Researcher: HU-beta from Bacteroidales is a DNA-binding protein, and this site on it mixes greasy helix and strand surfaces with charged residues. How does a minibinder cover the hydrocarbon without burying a charge?

The target is: MNKTELTKQIAETLNIPHTESIRYFNALQEVLTSELEREGTIILQGFGTFTPWRQNERPGRNPQNGTPCVIRRRLSVKFKPGKYLLEAMNAKGQ

The starting binder is: GDEDFEVELSPEDFEMMLMMIMLAETALEQAERARRARRAGRGGSAAGSEATRIVSGAIELMRRMAERAQKRNPKLAKVFKGMINMVKRAQ

Folding the sequences together gives this model.
């Protein structure tokens, strides 16, 4: 399932226009990505914490022409569930 | 132990997580609306029924997302199942 399919199904589930679902997703993605690129942490109470992890800079090659460059674009993200979500993950149930 | 749990998110995993957050947050809001309607005796009203339907649809979609995550990142799938349980508990 891709972004378009998911945002359409979310819109149908929530009984909102598809354009509103797309706008919400895009805004969420932009805000969270921008903060992580700033090396900030994101704390969503009730859910958990996103922590950016950046690979060390290293020599690389421009893929178009092979010239030397520095690879800086590898941003990894770690997620640590908060207490409430962690309890829900470990609960016995259906 | 469990307090050391964390999961690394590939770019694709992060996108799935954003989708799950969007679903979970909306579902939690609608679960609260449905619960209020039932407490007030309006569970069968149009508003109460709509909220209940939205929560059920969101849970089903979240389950599908968790199944897809299971193949790619089992730790992420565990997180998604936890989010489903949070929504179910809010009903």
């Amino acid at each position: 399932m891709n972004k378009t399919e998911l945002t359409k199904q979310i819109a149908e589930t929530l009984n909102i226009p598809h354009t509103e679902s797309i706008r919400y997703f895009n805004a969420l993605q932009e805000v969270l990505t921008s903060e992580l690129e700033r090396e900030g942490t994101i704390i969503l109470q009730g859910f958990g914490t996103f922590t950016p992890w950046r690979q060390n800079e290293r020599p690389g090659r421009n893929p178009q022409n092979g010239t030397p460059c520095v690879i800086r674009r590898r941003l990894s993200v770690k997620f640590k569930p908060g207490k409430y979500l962690l309890e829900a993950m470990n609960a016995k149930g259906q | 132990g469990d307090e050391d749990f964390e999961v690394e998110l590939s770019p694709e995993d992060f996108e799935m997580m954003l989708m799950m957050i969007m679903l979970a947050e909306t579902a939690l809001e609608q679960a609260e609306r449905a619960r209020r309607a039932r407490r007030a005796g309006r569970g069968g009203s149009a508003a109460g029924s709509e909220a209940t339907r939205i929560v059920s649809g969101a849970i089903e979609l979240m389950r599908r997302m968790a199944e897809r995550a299971q193949k790619r990142n089992p730790k992420l799938a565990k997180v998604f199942k936890g989010m489903i349980n949070m929504v179910k508990r809010a009903q």

Modeller: That depends on where each side chain sits. Every structure and binding verdict here comes from prediction, not measurement.

Researcher: The first round makes binder mutations E15V, R68N and V79R. E15 in helix 1 touches target F25, R68 in helix 2 target M1, and V79 in helix 3 target F79 and M89.

Modeller: The trio is predicted to destabilize the complex severely, leaving no reliable binding arrangement. Arginine in a greasy spot is a plausible cause, though it isn't isolated.

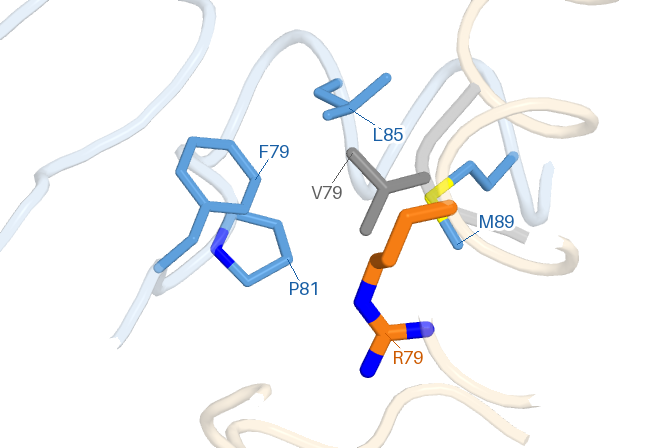
V79R near target F79, P81, L85 and M89, with the old side chain gray, the new orange and target residues blue. Dashes in these pictures mark polar contacts in a single prediction; only those that persist from model to model count as bonds in the text.

Researcher: What about L23T, E50D and K78E? L23 meets target I10, E50 hydrogen-bonds to target N15, and the binder's K78 rests against target M89.

Modeller: Predicted affinity is about level, so the start remains the parent. All three contacts fade, suggesting none is essential.

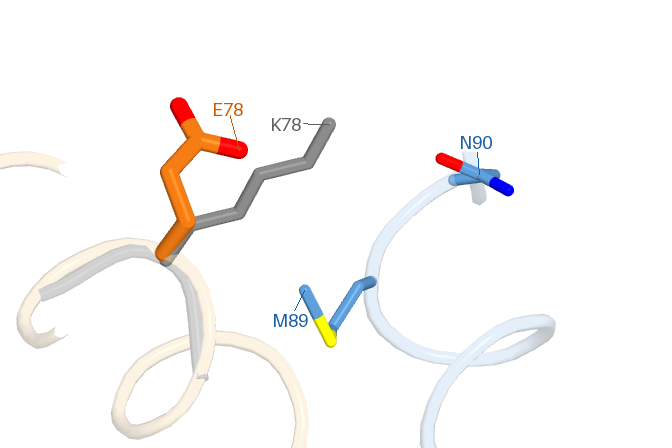
K78E beside target M89 and N90.

Researcher: Next come I54L, M65W and N85W. The old residues meet the target's T13, L6 and A88 backbone, respectively.

Modeller: The complex is predicted to be about as stable. L54 shifts to target L14 and N15, W65 adds target M1, and W85 reaches target A91 and Q94. Extra coverage need not help.

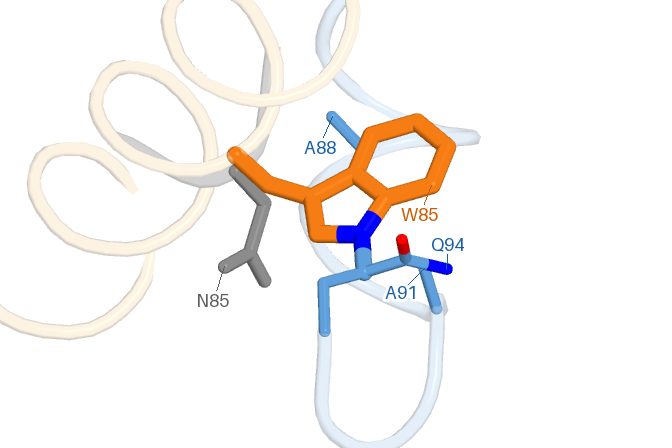
N85W with target A88, A91 and Q94.

Researcher: And E12P, at a helix 1 position with no lasting target contact?

Modeller: It performs like the parent in silico. Proline also stays clear of the target, and is probably tolerated because it sits near the helix's beginning.

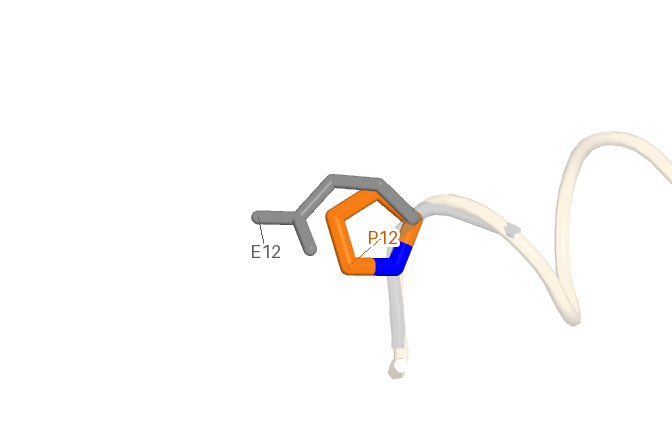
E12P, with no target residue close enough to draw.

Researcher: Take I54T, R68V and M86L. I54 touches target T13, R68 target M1, and M86 target F47, Y84 and L85.

Modeller: Predicted binding hardly moves. T54 and V68 only graze the target, while L86 meets target L85 and A88. These positions seem forgiving.

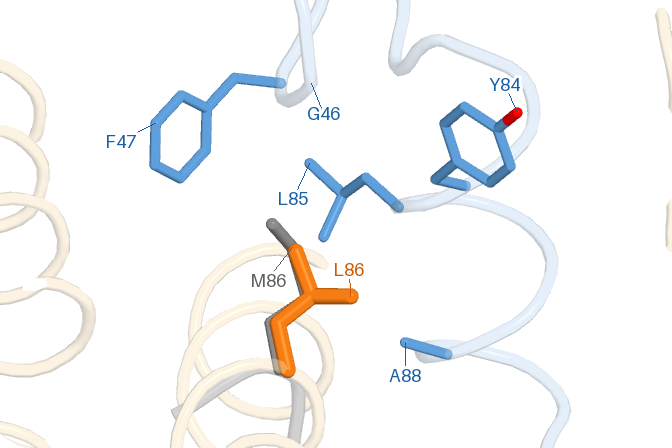
M86L near target F47, Y84, L85 and A88.

Researcher: How about F5V with R68E? F5, in the opening loop, covers target P81 and M89, and R68 lies against target M1.

Modeller: Predicted affinity is similar. V5 meets target P81 and L86, and E68 hydrogen-bonds to the backbone of target M1. The ring appears dispensable.

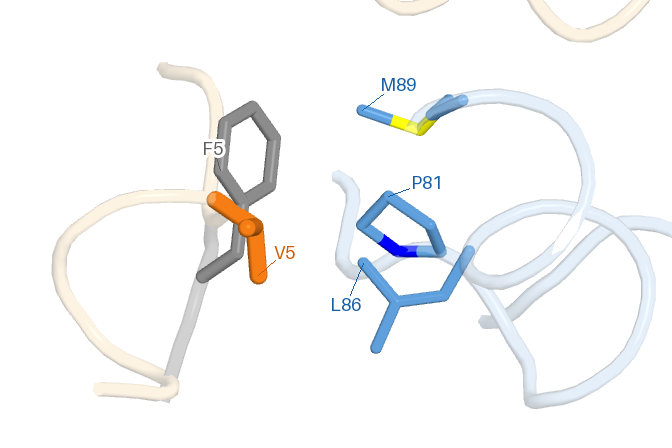
F5V with target P81, L86 and M89.

Researcher: What does K88R do, where the binder's lysine just brushes target Q94?

Modeller: It is predicted to leave stability essentially unchanged. Arginine keeps the charge and finds no lasting partner, as expected at the interface's edge.

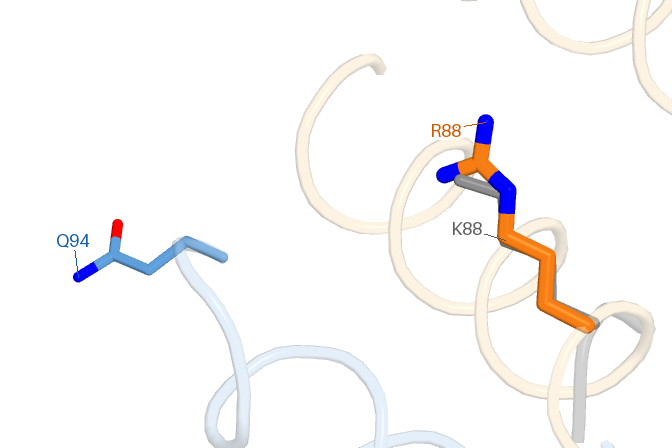
K88R near target Q94.

Researcher: Now I21L, in helix 1, where isoleucine sits against target L44 and F50.

Modeller: This is predicted to bind more tightly and becomes the parent. Leucine keeps those neighbours and adds target F47. Branching farther from the backbone probably fits this hydrophobic patch better, and leucine also favors helices.

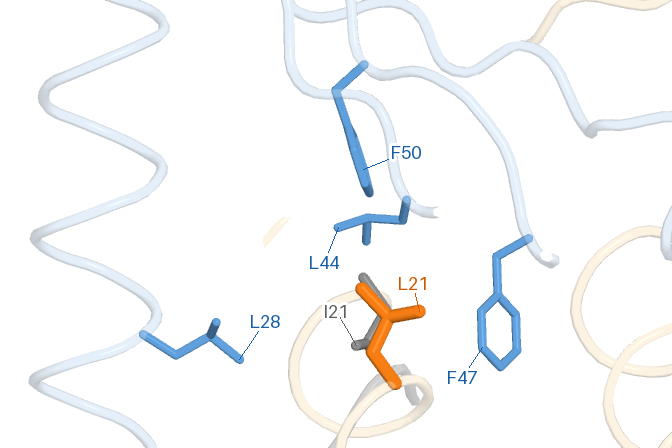
I21L among target L28, L44, F47 and F50.

Researcher: What about R68E alone? Here the arginine touches target M1 and hydrogen-bonds to its backbone.

Modeller: The result matches the parent in silico. Glutamate scarcely reaches target M1, so that bond seems to matter little.

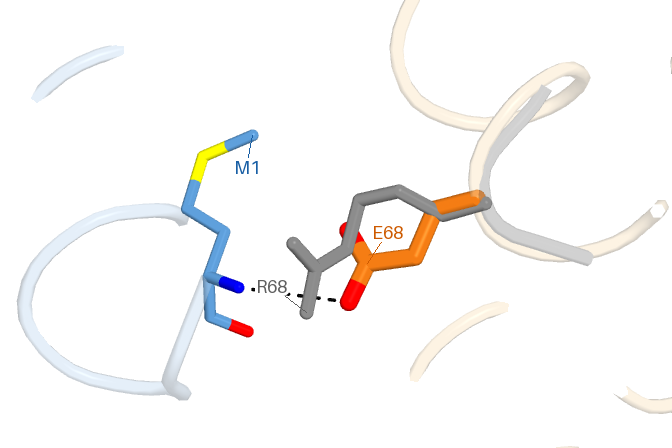
R68E beside target M1.

Researcher: Consider D4N and K78R. D4 grazes target K80, and the binder's K78 leans on target M89.

Modeller: Predicted affinity stays roughly the same. N4 remains marginal, and R78 adds a hydrogen bond to target N90, perhaps worth little where water competes.

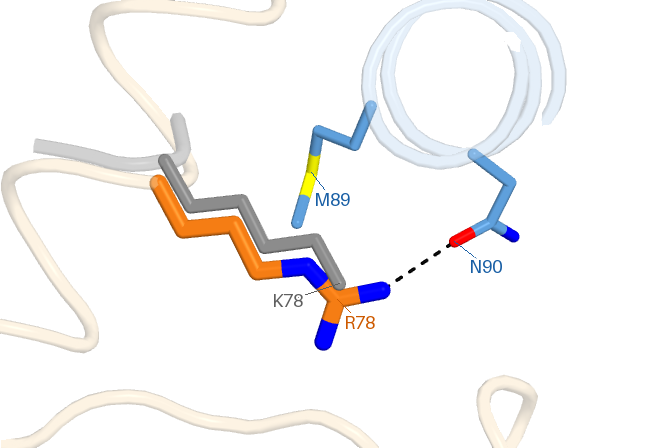
K78R with target M89 and N90.

Researcher: And L18F? This helix 1 leucine nestles against target F25, L28 and Q29.

Modeller: It is predicted to bind more weakly. The ring additionally reaches target L32, but the binder's F14, E15 and M19 each lose a contact. Its bulk may displace its neighbours.

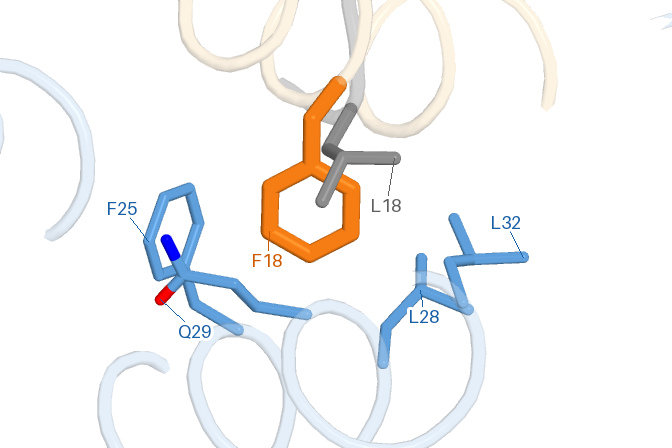
L18F against target F25, L28, Q29 and L32.

Researcher: Next are D4Q, E15Q and K78Y. D4 skims target K80, E15 touches target F25, and the binder's K78 meets target M89.

Modeller: The combination underperforms in silico. Y78 hydrogen-bonds to target N90 and the M89 backbone, but Q4 loses touch and Q15 only brushes target F25 and Q29. Loosening at position 15 may be responsible.

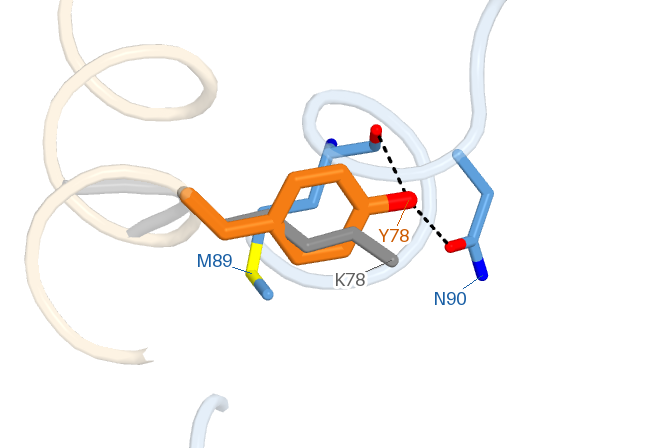
K78Y beside target M89 and N90.

Researcher: What of D2N and E8Q in the loop? D2 grazes target L86 and N90, while E8 touches target W53 and hydrogen-bonds to target S76.

Modeller: Predicted stability is comparable. N2 drifts free and Q8 keeps only faint contacts, so neither charge looks necessary.

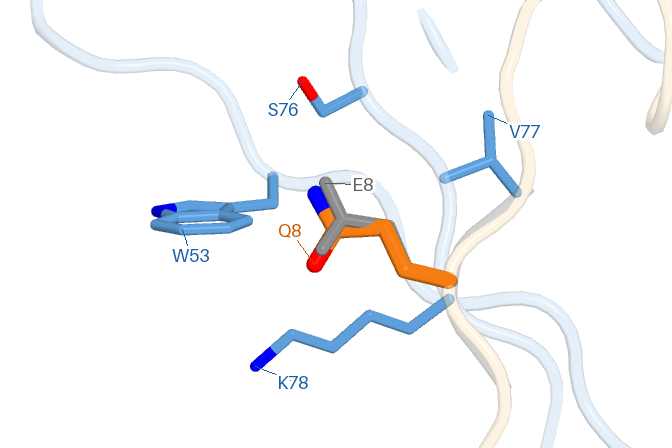
E8Q near target W53, S76, V77 and K78.

Researcher: Then M19D, M83L and M86I. M19 lies among target L6, T7, I10 and F25. M83 and M86 share target F47 and L85, with M86 also touching target Y84.

Modeller: Predicted affinity is far lower. L83 keeps its partners and I86 trades target F47 for A88. D19 still faces target L6, I10 and F25, making a buried carboxylate the likeliest cause, although the mutations come together.

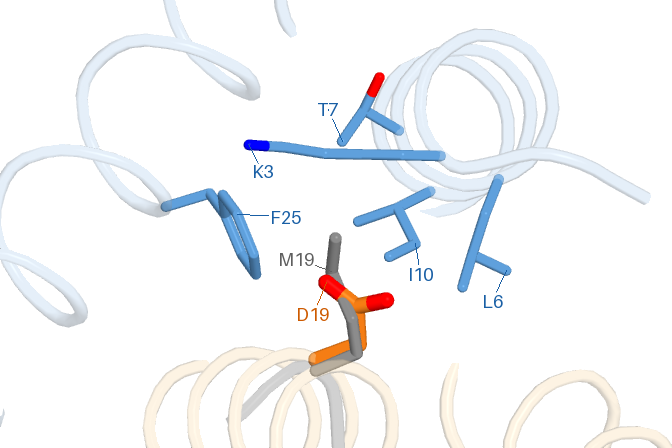
M19D amid target L6, T7, I10 and F25.

Researcher: How do M16F, M19L and V79T fare? M16 has no lasting contact, M19 occupies that same patch, and V79 touches target F79 and M89.

Modeller: They are predicted to stabilize the complex, and all carry forward. F16 reaches target L6, L19 stays against target L6, I10 and F25, and T79 retains target F79. Better hydrophobic coverage may explain it, but no mutation earns sole credit.

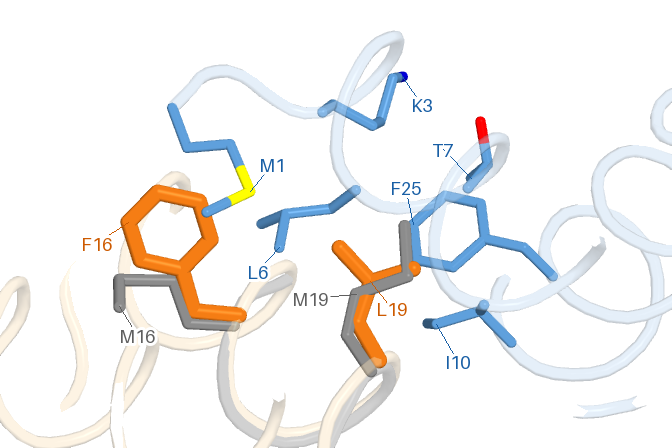
M19L and M16F near target L6, I10 and F25.

Researcher: Now E15Q, L18Q and M65Y. E15 touches target F25 and hydrogen-bonds to target Q29, L18 meets target F25, L28 and Q29, and M65 meets target L6.

Modeller: This set is predicted to bind more weakly. Y65 gains a hydrogen bond to target Q9, but Q15 loses the one to Q29, and Q18 puts an amide beside target F25 and L32. Either glutamine could be costly.

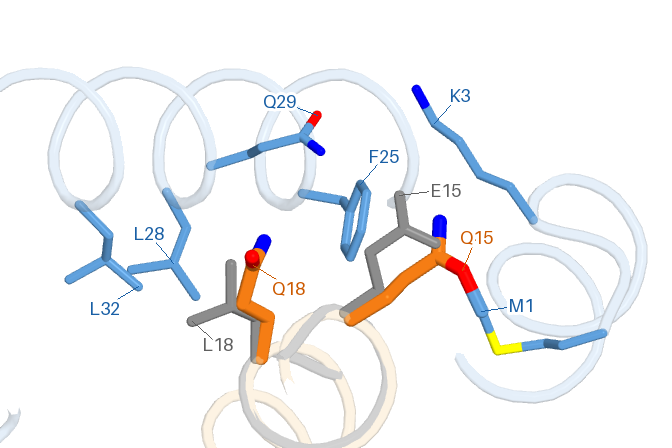
L18Q and E15Q near target M1, F25, Q29 and L32.

Researcher: What about E15Y, A58M and K78P? E15 has those same partners, A58 skims target T13, and the binder's K78 touches target M89.

Modeller: The design underperforms badly in silico. M58 reaches target T13 and L14, but Y15 meets target Q29 without the hydrogen bond, and L18 loses target F25 and L28. P78, now barely near target M89, may also distort helix 3.

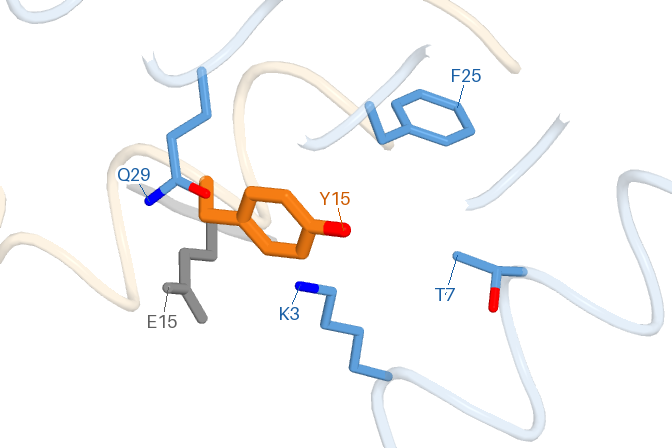
E15Y near target F25 and Q29.

Researcher: Take F5A with T26G. F5 covers target P81 and M89, and T26 in helix 1 touches target L14.

Modeller: Predicted affinity is higher, making this the parent. A5 keeps target P81 and G26 hardly reaches target L14. The binder's V7, M22 and L23 gain contacts, so trimming may let neighbours settle closer, though neither mutation is isolated.

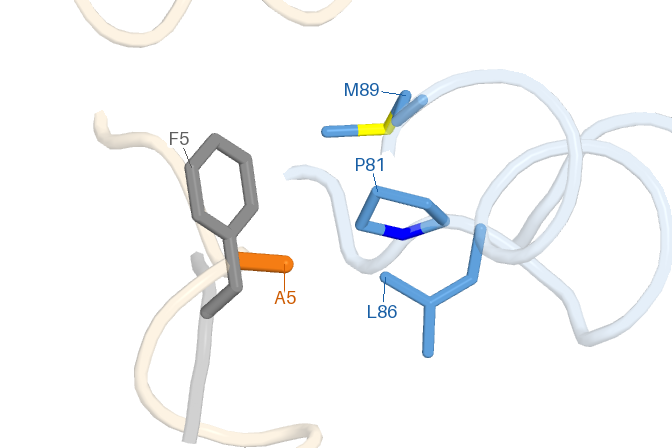
F5A beside target P81, L86 and M89.

Researcher: And M22R, I54A and N85I? M22 lies against target S21, Y24 and F25, I54 against target L14, and N85 hydrogen-bonds to the backbone of target A88.

Modeller: They are predicted to destabilize the complex. R22 retains only target Y24, A54 makes glancing contacts, and I85 loses the hydrogen bond. Since positions 54 and 85 tolerate other replacements, arginine in helix 1's greasy face is the main suspect.

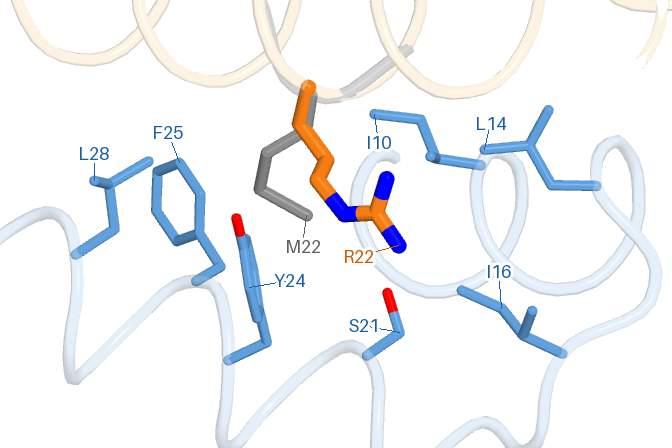
M22R near target S21, Y24 and F25.

Researcher: Which design comes out best?

Modeller: The one carrying F5A, M16F, M19L, I21L, T26G and V79T. It is predicted to bind far more tightly than the start, with a confidently modelled interface.

Its sequence is: GDEDAEVELSPEDFEFMLLMLMLAEGALEQAERARRARRAGRGGSAAGSEATRIVSGAIELMRRMAERAQKRNPKLAKTFKGMINMVKRAQ

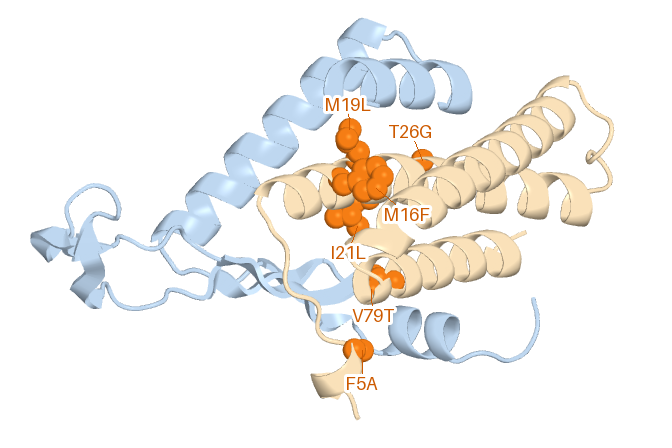
The final complex, target pale blue and binder pale orange, with side chains that differ from the start as orange spheres.

Researcher: So what does this target want?

Modeller: The predictions favor a hydrophobic helix 1: leucine at 21 against target L44, F47 and F50, leucines at 18 and 19 and methionine at 22 around target F25, and phenylalanine at 16 against target L6. Binder F14 and M17 cover target F50, while V7 and L9 pair backbones with the target's strand, though none of these four is varied. In helix 3, nonpolar side chains at 83 and 86 meet target F47 and L85.

They also favor small residues at 5 and 26, a compact uncharged one at 79, and keeping E15, since every round replacing it fares worse in silico. Avoid phenylalanine at 18 and, on evidence from combined mutations, a polar group there or charges at 19, 22 and 79. Extra hydrogen bonds at the rim bring little predicted benefit.